# Tuning a minibinder against ribonuclease VapC

The target is the bacterial ribonuclease VapC.

Target sequence: MPGTLVDANVWIAAVFTTHPCHRRARTALQKATPAAPAVFCRSTQQSFLRLASTPALLKAYGAEGVSNRDALVALDALLALPQVCEREEPPGLVAQWRRLAARETASLKVWMDAYLTAFAINSGLRLVTLDHDFKSYEAHGLELVLLNP

Starting binder: RRERAFESLALAVFIVSQLVPDGSSREEIEEAFEKAVERIVERFGASEEEKRELRKMLKRLLEEFLEERPKKEEEKQ

Structure prediction before any mutation:
Amino acid sequence: MPGTLVDANVWIAAVFTTHPCHRRARTALQKATPAAPAVFCRSTQQSFLRLASTPALLKAYGAEGVSNRDALVALDALLALPQVCEREEPPGLVAQWRRLAARETASLKVWMDAYLTAFAINSGLRLVTLDHDFKSYEAHGLELVLLNP
Amino acid sequence: RRERAFESLALAVFIVSQLVPDGSSREEIEEAFEKAVERIVERFGASEEEKRELRKMLKRLLEEFLEERPKKEEEKQ
Repeated sequence: MPGTLVDANVWIAAVFTTHPCHRRARTALQKATPAAPAVFCRSTQQSFLRLASTPALLKAYGAEGVSNRDALVALDALLALPQVCEREEPPGLVAQWRRLAARETASLKVWMDAYLTAFAINSGLRLVTLDHDFKSYEAHGLELVLLNP
Repeated sequence: RRERAFESLALAVFIVSQLVPDGSSREEIEEAFEKAVERIVERFGASEEEKRELRKMLKRLLEEFLEERPKKEEEKQ
């Protein structure tokens, strides 16, 4: 079984117990192993930290008062898990990313979605996410695990 | 403050305890807790006294967690 690139929204769901998808995210991360790890890349680390320090999100999940320091503590705890690792950008990422993102429309969201798709494909990883918009990338070779069908 | 180190440890222990893989051994769980402490100490610093206190607290929390493992306890939020 391949490792899995974990989208930031799944990391958030796993950390905040009041999140509607908490149990699904927790289960997915508990099934990962050192041989088939749950993977952070630098972009998902940044996204996780930004989301975990977003006041509106903190209010929604009853976590008002969480600081940037607390967000870093949470990231450090996740990276301490035996099934969690970091991966660097794979070869060919930029070309793949640009091919996937080159749409005829303007879309802010497509840049990150295509980046994570390219990272997963070129690293031989699955992608786990709550975001249905990734379904359109399966035709390009993305192995998708969607936790919020 | 000294309370910040305790709060950071409690947050880290909670996250690790919730997310360790199913079937993890005692040694693997202990290692994950120790790695979390090491990362936090490296990032934020700690005096030798603070490190000693954090490790004592960690050992106590780990023992309580491991002795309750035969049947997983769930804390509903």

Every structure and outcome here is a computed prediction, not a measurement.

## Round 1

The binder mutations L11M, R39K and F44L rank worse than the starting design, which remains the baseline. M11 keeps leucine's contacts with target D70 and V73, while K39 holds on to target D76 but loses L79. Binder F44 rests against target R69 and V73, where the smaller leucine finds no steady partner. Losing that ring is a plausible cost, though it is not tested alone.

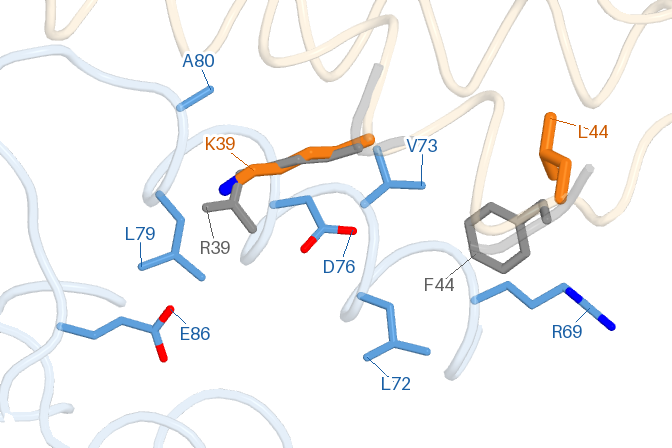
R39K and F44L near target R69, V73, D76 and L79, with old side chains in gray, new ones in orange and target residues in blue. The close-ups each come from a single predicted structure, whose polar contacts are dashed; the text goes by what most predictions agree on, which may be fewer bonds.

## Round 2

With L11F, R43E and Q77K, the predicted effect is negative. Reversing the charge at binder position 43 trades a salt bridge with target D76 for one with R69. The bulkier F11 reaches target V66 and A74 but leaves V73, and binder position 77 stays off the interface. Binder I15 and L19 also lose contact with target A77 and A14, respectively, suggesting that the first helix sits differently.

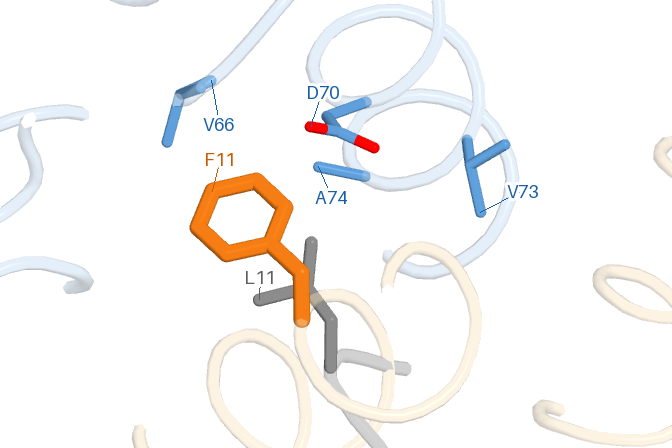
L11F beside target V66, D70, V73 and A74.

## Round 3

Together, L19M, A32S and F44S rank far worse. The variant cannot be placed reliably on the target, so only the old contacts offer clues. Binder L19 nestles among target A14, R26, L29 and L81, F44 covers target R69 and V73, and A32 only grazes the surface. Disturbing hydrophobic contacts at both ends of the interface may be too much.

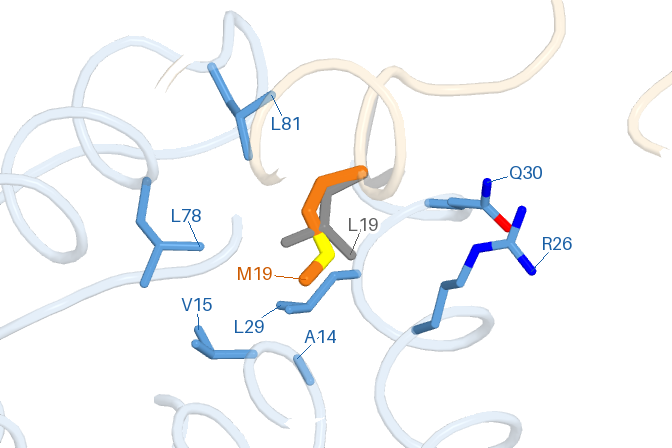
L19M among target A14, R26, L29 and L81.

## Round 4

The combination Q18D, S24A and R43M is computed to be favorable and becomes the baseline. Binder D18 keeps the backbone hydrogen bonds to target R26 and Q30, and its negative charge turns a further hydrogen bond with R26 into a salt bridge. M43 gives up the bridge to target D76 but lies against R69, L72 and V73, where a nonpolar chain seems at home.

Either change could explain the gain. Binder A24 has no steady contact, although nearby V20 and E28 now meet target P82.

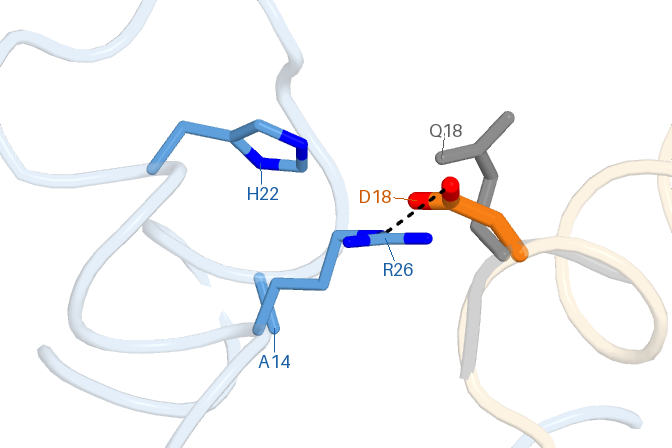
Q18D with target A14, H22 and R26.

## Round 5

Introducing V16K, L19I and D22T is predicted to destabilize the complex severely, and no dependable binding geometry emerges. Binder V16 normally touches target A77 and L81, a nonpolar surface that probably suits lysine poorly. Isoleucine branches closer to the backbone than leucine, which may spoil the fit of binder position 19. Binder D22 has only a marginal contact with target Q30 to lose.

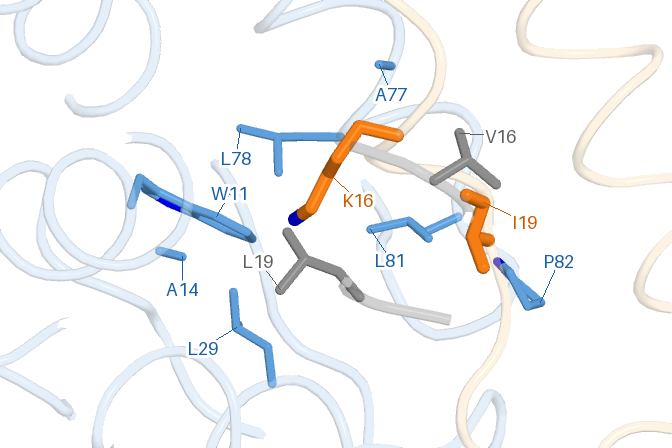
L19I and V16K laid onto the baseline's pose, near target A14, L29, A77 and L81.

## Round 6

The modelled interaction gets much weaker with S8T, E28H and A32S. Binder T8 still meets target V73, and S32 skims target A80, L81 and P82 just as alanine does. The visible loss is in the binder's second helix, where H28 lacks glutamate's contact with target P82. These small differences do not explain so large a drop.

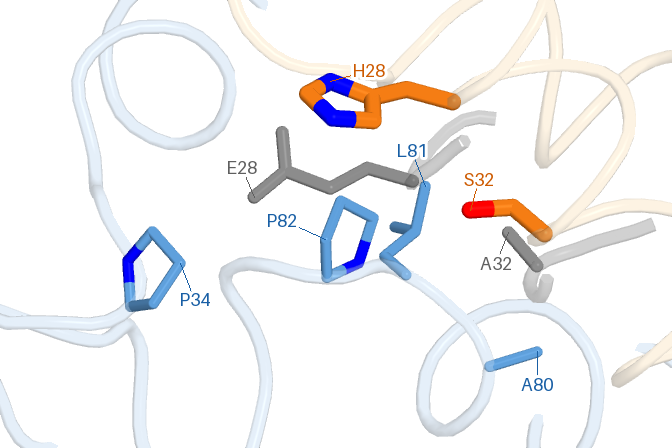
A32S and E28H near target A80, L81 and P82.

## Round 7

The pair L11E and K72Q ranks worse. Binder L11 lies against target V73, whereas glutamate puts a negative charge close to target D70. Repulsion between the acids is the likely cost, since binder position 72 sits in a loop with no steady target contact before or after.

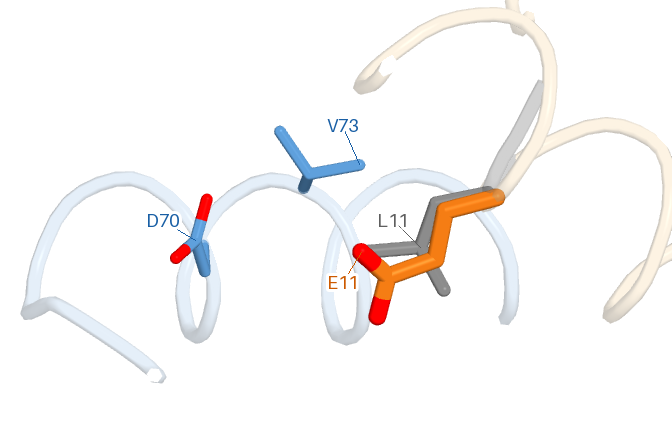
L11E next to target D70 and V73.

## Round 8

For A12V and I15F, the predicted effect is strongly negative, and the binder's placement becomes uncertain. In the baseline, binder I15 fits against target A74, A77 and L78, while A12 just brushes target V73 and A77. Both mutations add bulk where the helices face each other, so crowding is a reasonable guess.

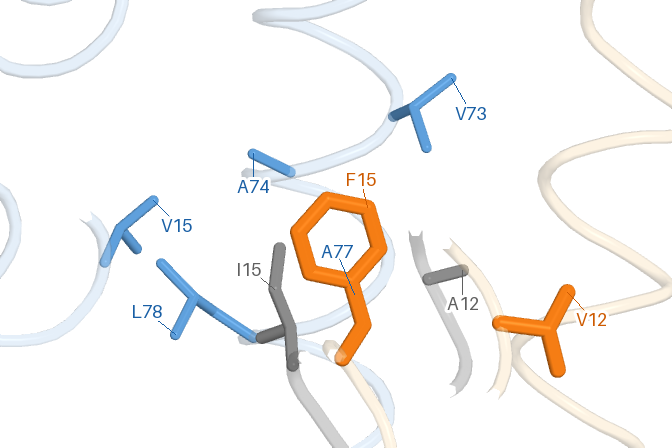
I15F and A12V laid onto the baseline's pose, with target V73, A74, A77 and L78.

## Round 9

The set L11M, R39K and M43Y is predicted to stabilize the complex and is carried forward. Binder Y43 keeps the packing against target L72 and V73, and adds a hydrogen bond to D76 and a backbone hydrogen bond with R69. Tyrosine's ring and hydroxyl appear well matched to a greasy patch beside an acid.

Binder M11 extends from target V73 to D70 and A74, and K39 stays on target D76. Binder R4 and S8 gain hydrogen bonds to the target's G65 backbone and D70, respectively. L11M and R39K also appear in the unfavorable round 1, which makes tyrosine a tempting explanation, but the different backgrounds prevent a clean assignment.

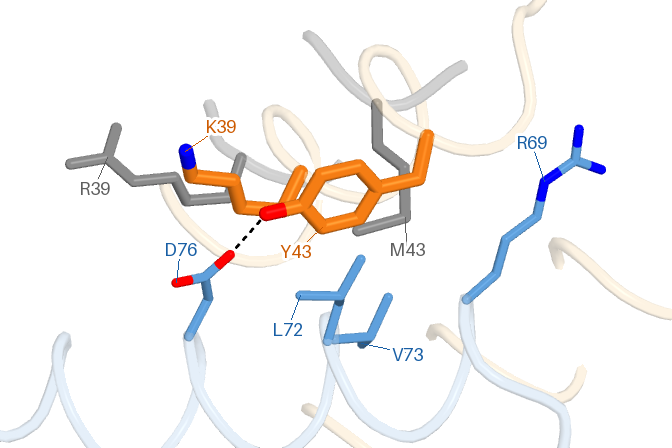
M43Y and R39K with target R69, L72, V73 and D76.

## Round 10

A variant with R4H, S8R and I15H ranks far worse and has no trustworthy docked position. In the baseline, binder R4 forms a salt bridge with target D70, and S8 hydrogen-bonds to the same acid. Both are replaced, while a polar ring displaces I15 from its nonpolar seat on target V15, A74, A77 and L78. Any of these could contribute.

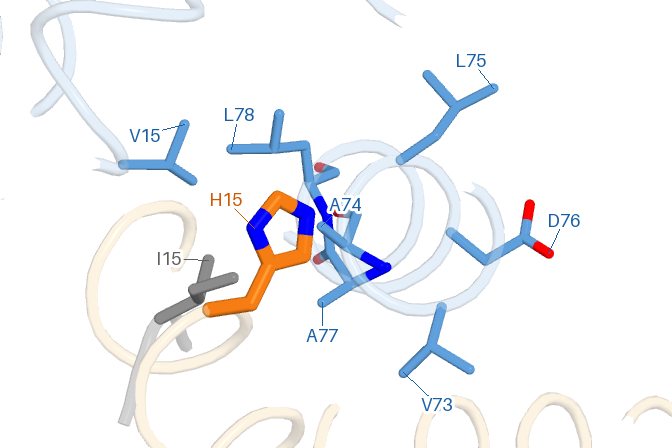
I15H laid onto the baseline's pose, among target V15, A74, A77 and L78.

## Round 11

With V20M and I40V, the modelled interaction gets stronger, and both mutations join the baseline. In the binder's loop, V20 touches only target P82, while the longer methionine also reaches L81. Binder V40 keeps isoleucine's contact with target V73. The added hydrophobic packing is the more visible explanation, though neither mutation is tested separately.

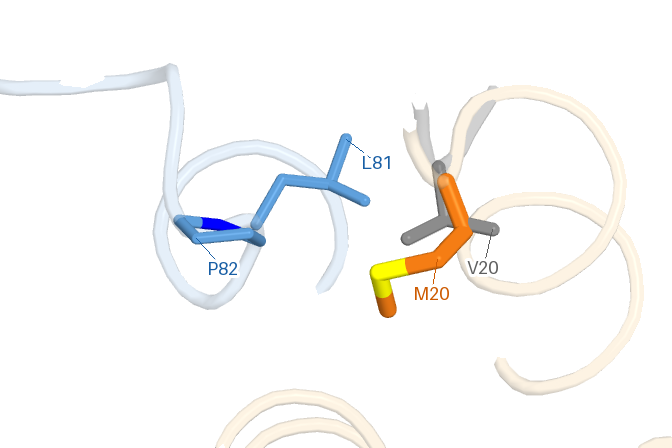
V20M beside target L81 and P82.

## Round 12

Adding A32S and G45E leaves the ranking essentially unchanged, so neither is kept. Binder S32 exchanges alanine's packing on target A80 for a hydrogen bond to its backbone, apparently an even trade. Binder position 45 remains out of contact. Serine's tolerance here hints that the other mutations matter more in round 6, although the baseline has since changed.

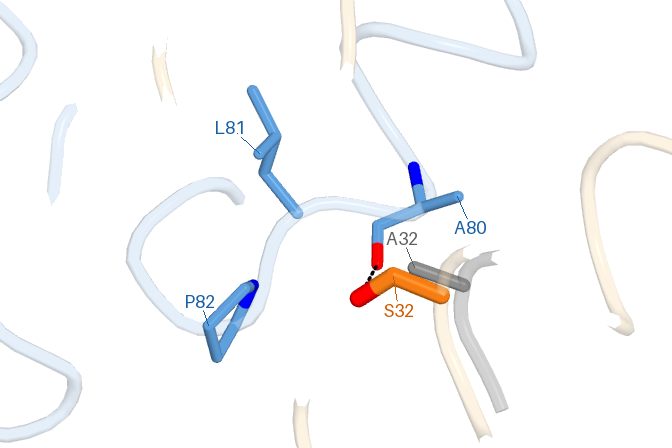
A32S near target A80, L81 and P82.

## Round 13

The mutations M11L, L19S and F44V are computed to be highly unfavorable. Binder S19 retains the backbone hydrogen bond to target Q83 and still touches L29, but no longer reaches A14, R26 or L81. It probably leaves that pocket underfilled. The other changes shed packing too: binder L11 loses target A74, and V44 hardly reaches target R69.

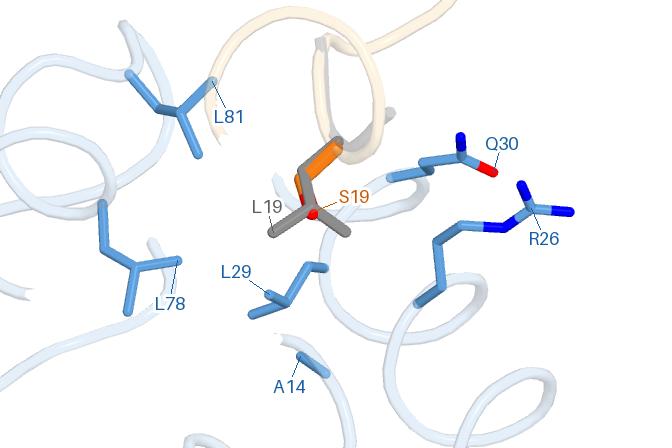
L19S among target A14, R26, L29 and L81.

## Round 14

The predicted effect of F6L and A36V is about neutral, and the baseline stands. Binder position 6 has no lasting contact with either side chain. Valine at binder position 36 gains a contact with target A77, while P21 loses one with target P82. A new contact need not improve the interface as a whole.

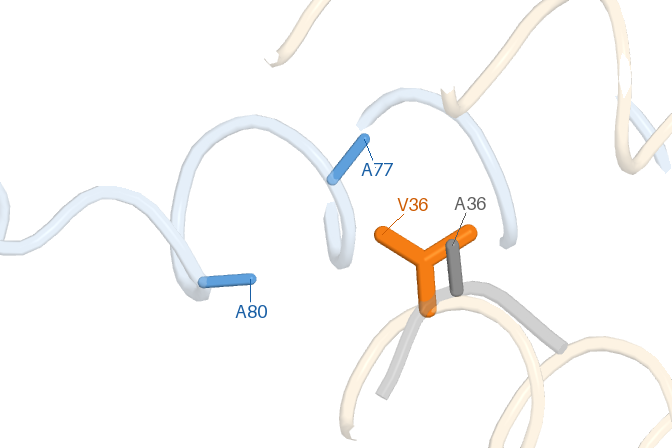
A36V with target A77 and A80.

## Round 15

Combining S8W, M11N and V40Q makes the modelled interaction far weaker. Binder W8 keeps a hydrogen bond to target D70 and adds packing on R69 and V73, while Q40 gains a hydrogen bond to target D76. However, N11 loses all of methionine's contacts, and binder I15 and L19 slip away from target V15 and L29, respectively. The additions seem unable to repay the packing lost along the first helix.

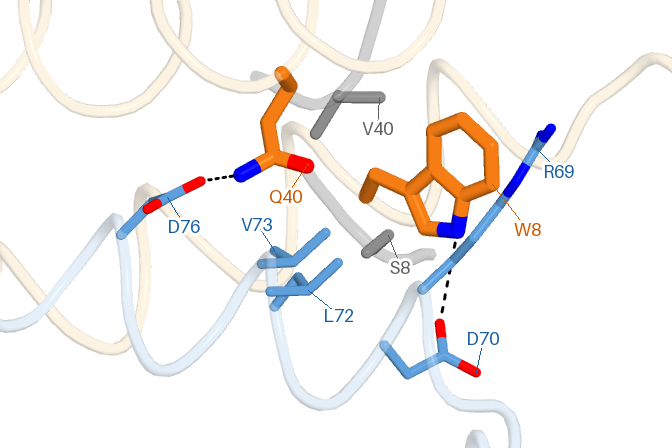
S8W and V40Q near target R69, D70, V73 and D76.

## Round 16

With L19I, P21L and A24S, the design ranks far worse, and its bound arrangement is unresolved. Binder P21 normally rests on target P82 and Q83 and may stiffen the loop, whereas A24 is peripheral. L19I also features in the steep drop of round 5, suggesting that leucine's shape matters, though it has company both times.

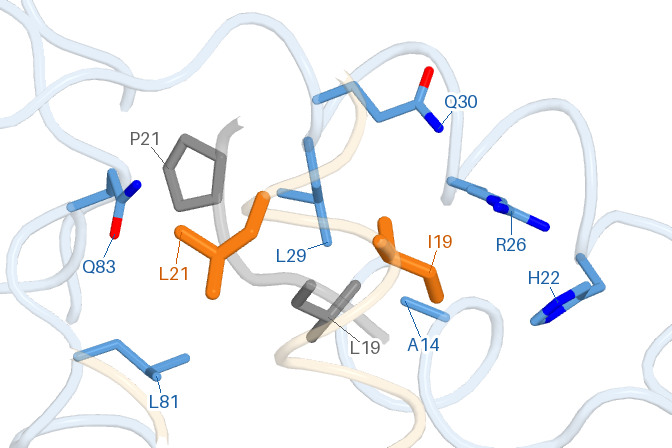
L19I and P21L with target A14, R26, L29, L81 and Q83.

## Round 17

The pair D18S and P21N is predicted to destabilize the complex greatly, leaving no reliable structure to inspect. Serine cannot reproduce binder D18's salt bridge with target R26, and asparagine lacks the rigid ring that P21 sets against target P82 and Q83. Lost charge pairing, a looser loop or both could be responsible.

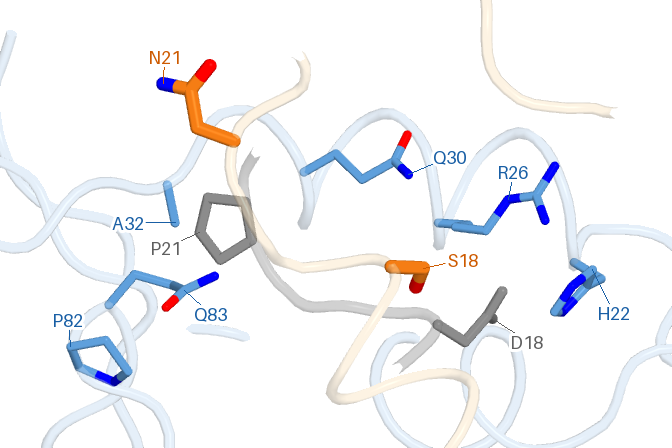
D18S and P21N near target R26, Q30, P82 and Q83.

## What the predictions favor

The best design is the one from round 11. It carries L11M, Q18D, V20M, S24A, R39K, I40V and R43Y, and ranks far better than the start, with a confidently predicted interface.

Final binder: RRERAFESLAMAVFIVSDLMPDGASREEIEEAFEKAVEKVVEYFGASEEEKRELRKMLKRLLEEFLEERPKKEEEKQ

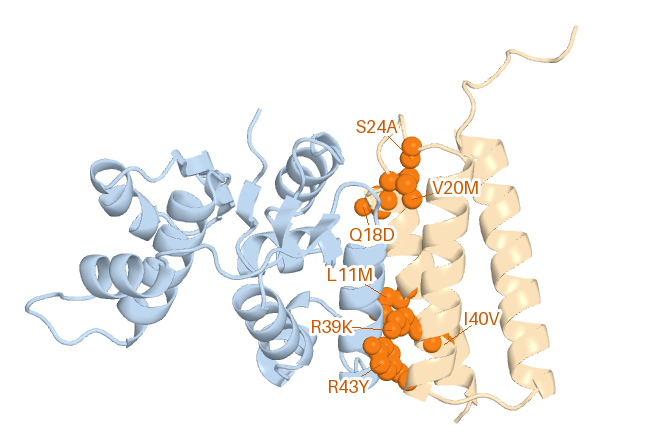
The final complex, with the target in pale blue, the binder in pale orange and side chains that differ from the start as orange spheres.

The predictions favor a closely fitted hydrophobic face on the binder's first helix. M11, I15 and V16 follow the target helix from D70 to L78, and L19 fills the pocket between target A14, R26, L29 and L81. Short polar side chains flank them, with binder S8 hydrogen-bonding to target D70 and the acidic D18 pairing with target R26.

In the binder's loop, the preferred design lays nonpolar M20 and P21 over target L81 to Q83. On its second helix, a compact V40 suffices against target V73, Y43 combines packing with a hydrogen bond to target D76, and the aromatic F44 covers target R69.

Because the mutations come in groups, the warnings are inferences. The predictions disfavor variants with acidic, polar or aromatic replacements at binder position 11, rings at 15, a positive charge at 16, substitutes for L19 or P21, or smaller side chains at 44. They favor preserving the hydrophobic fit and placing matched charges and hydrogen bonds around its edges.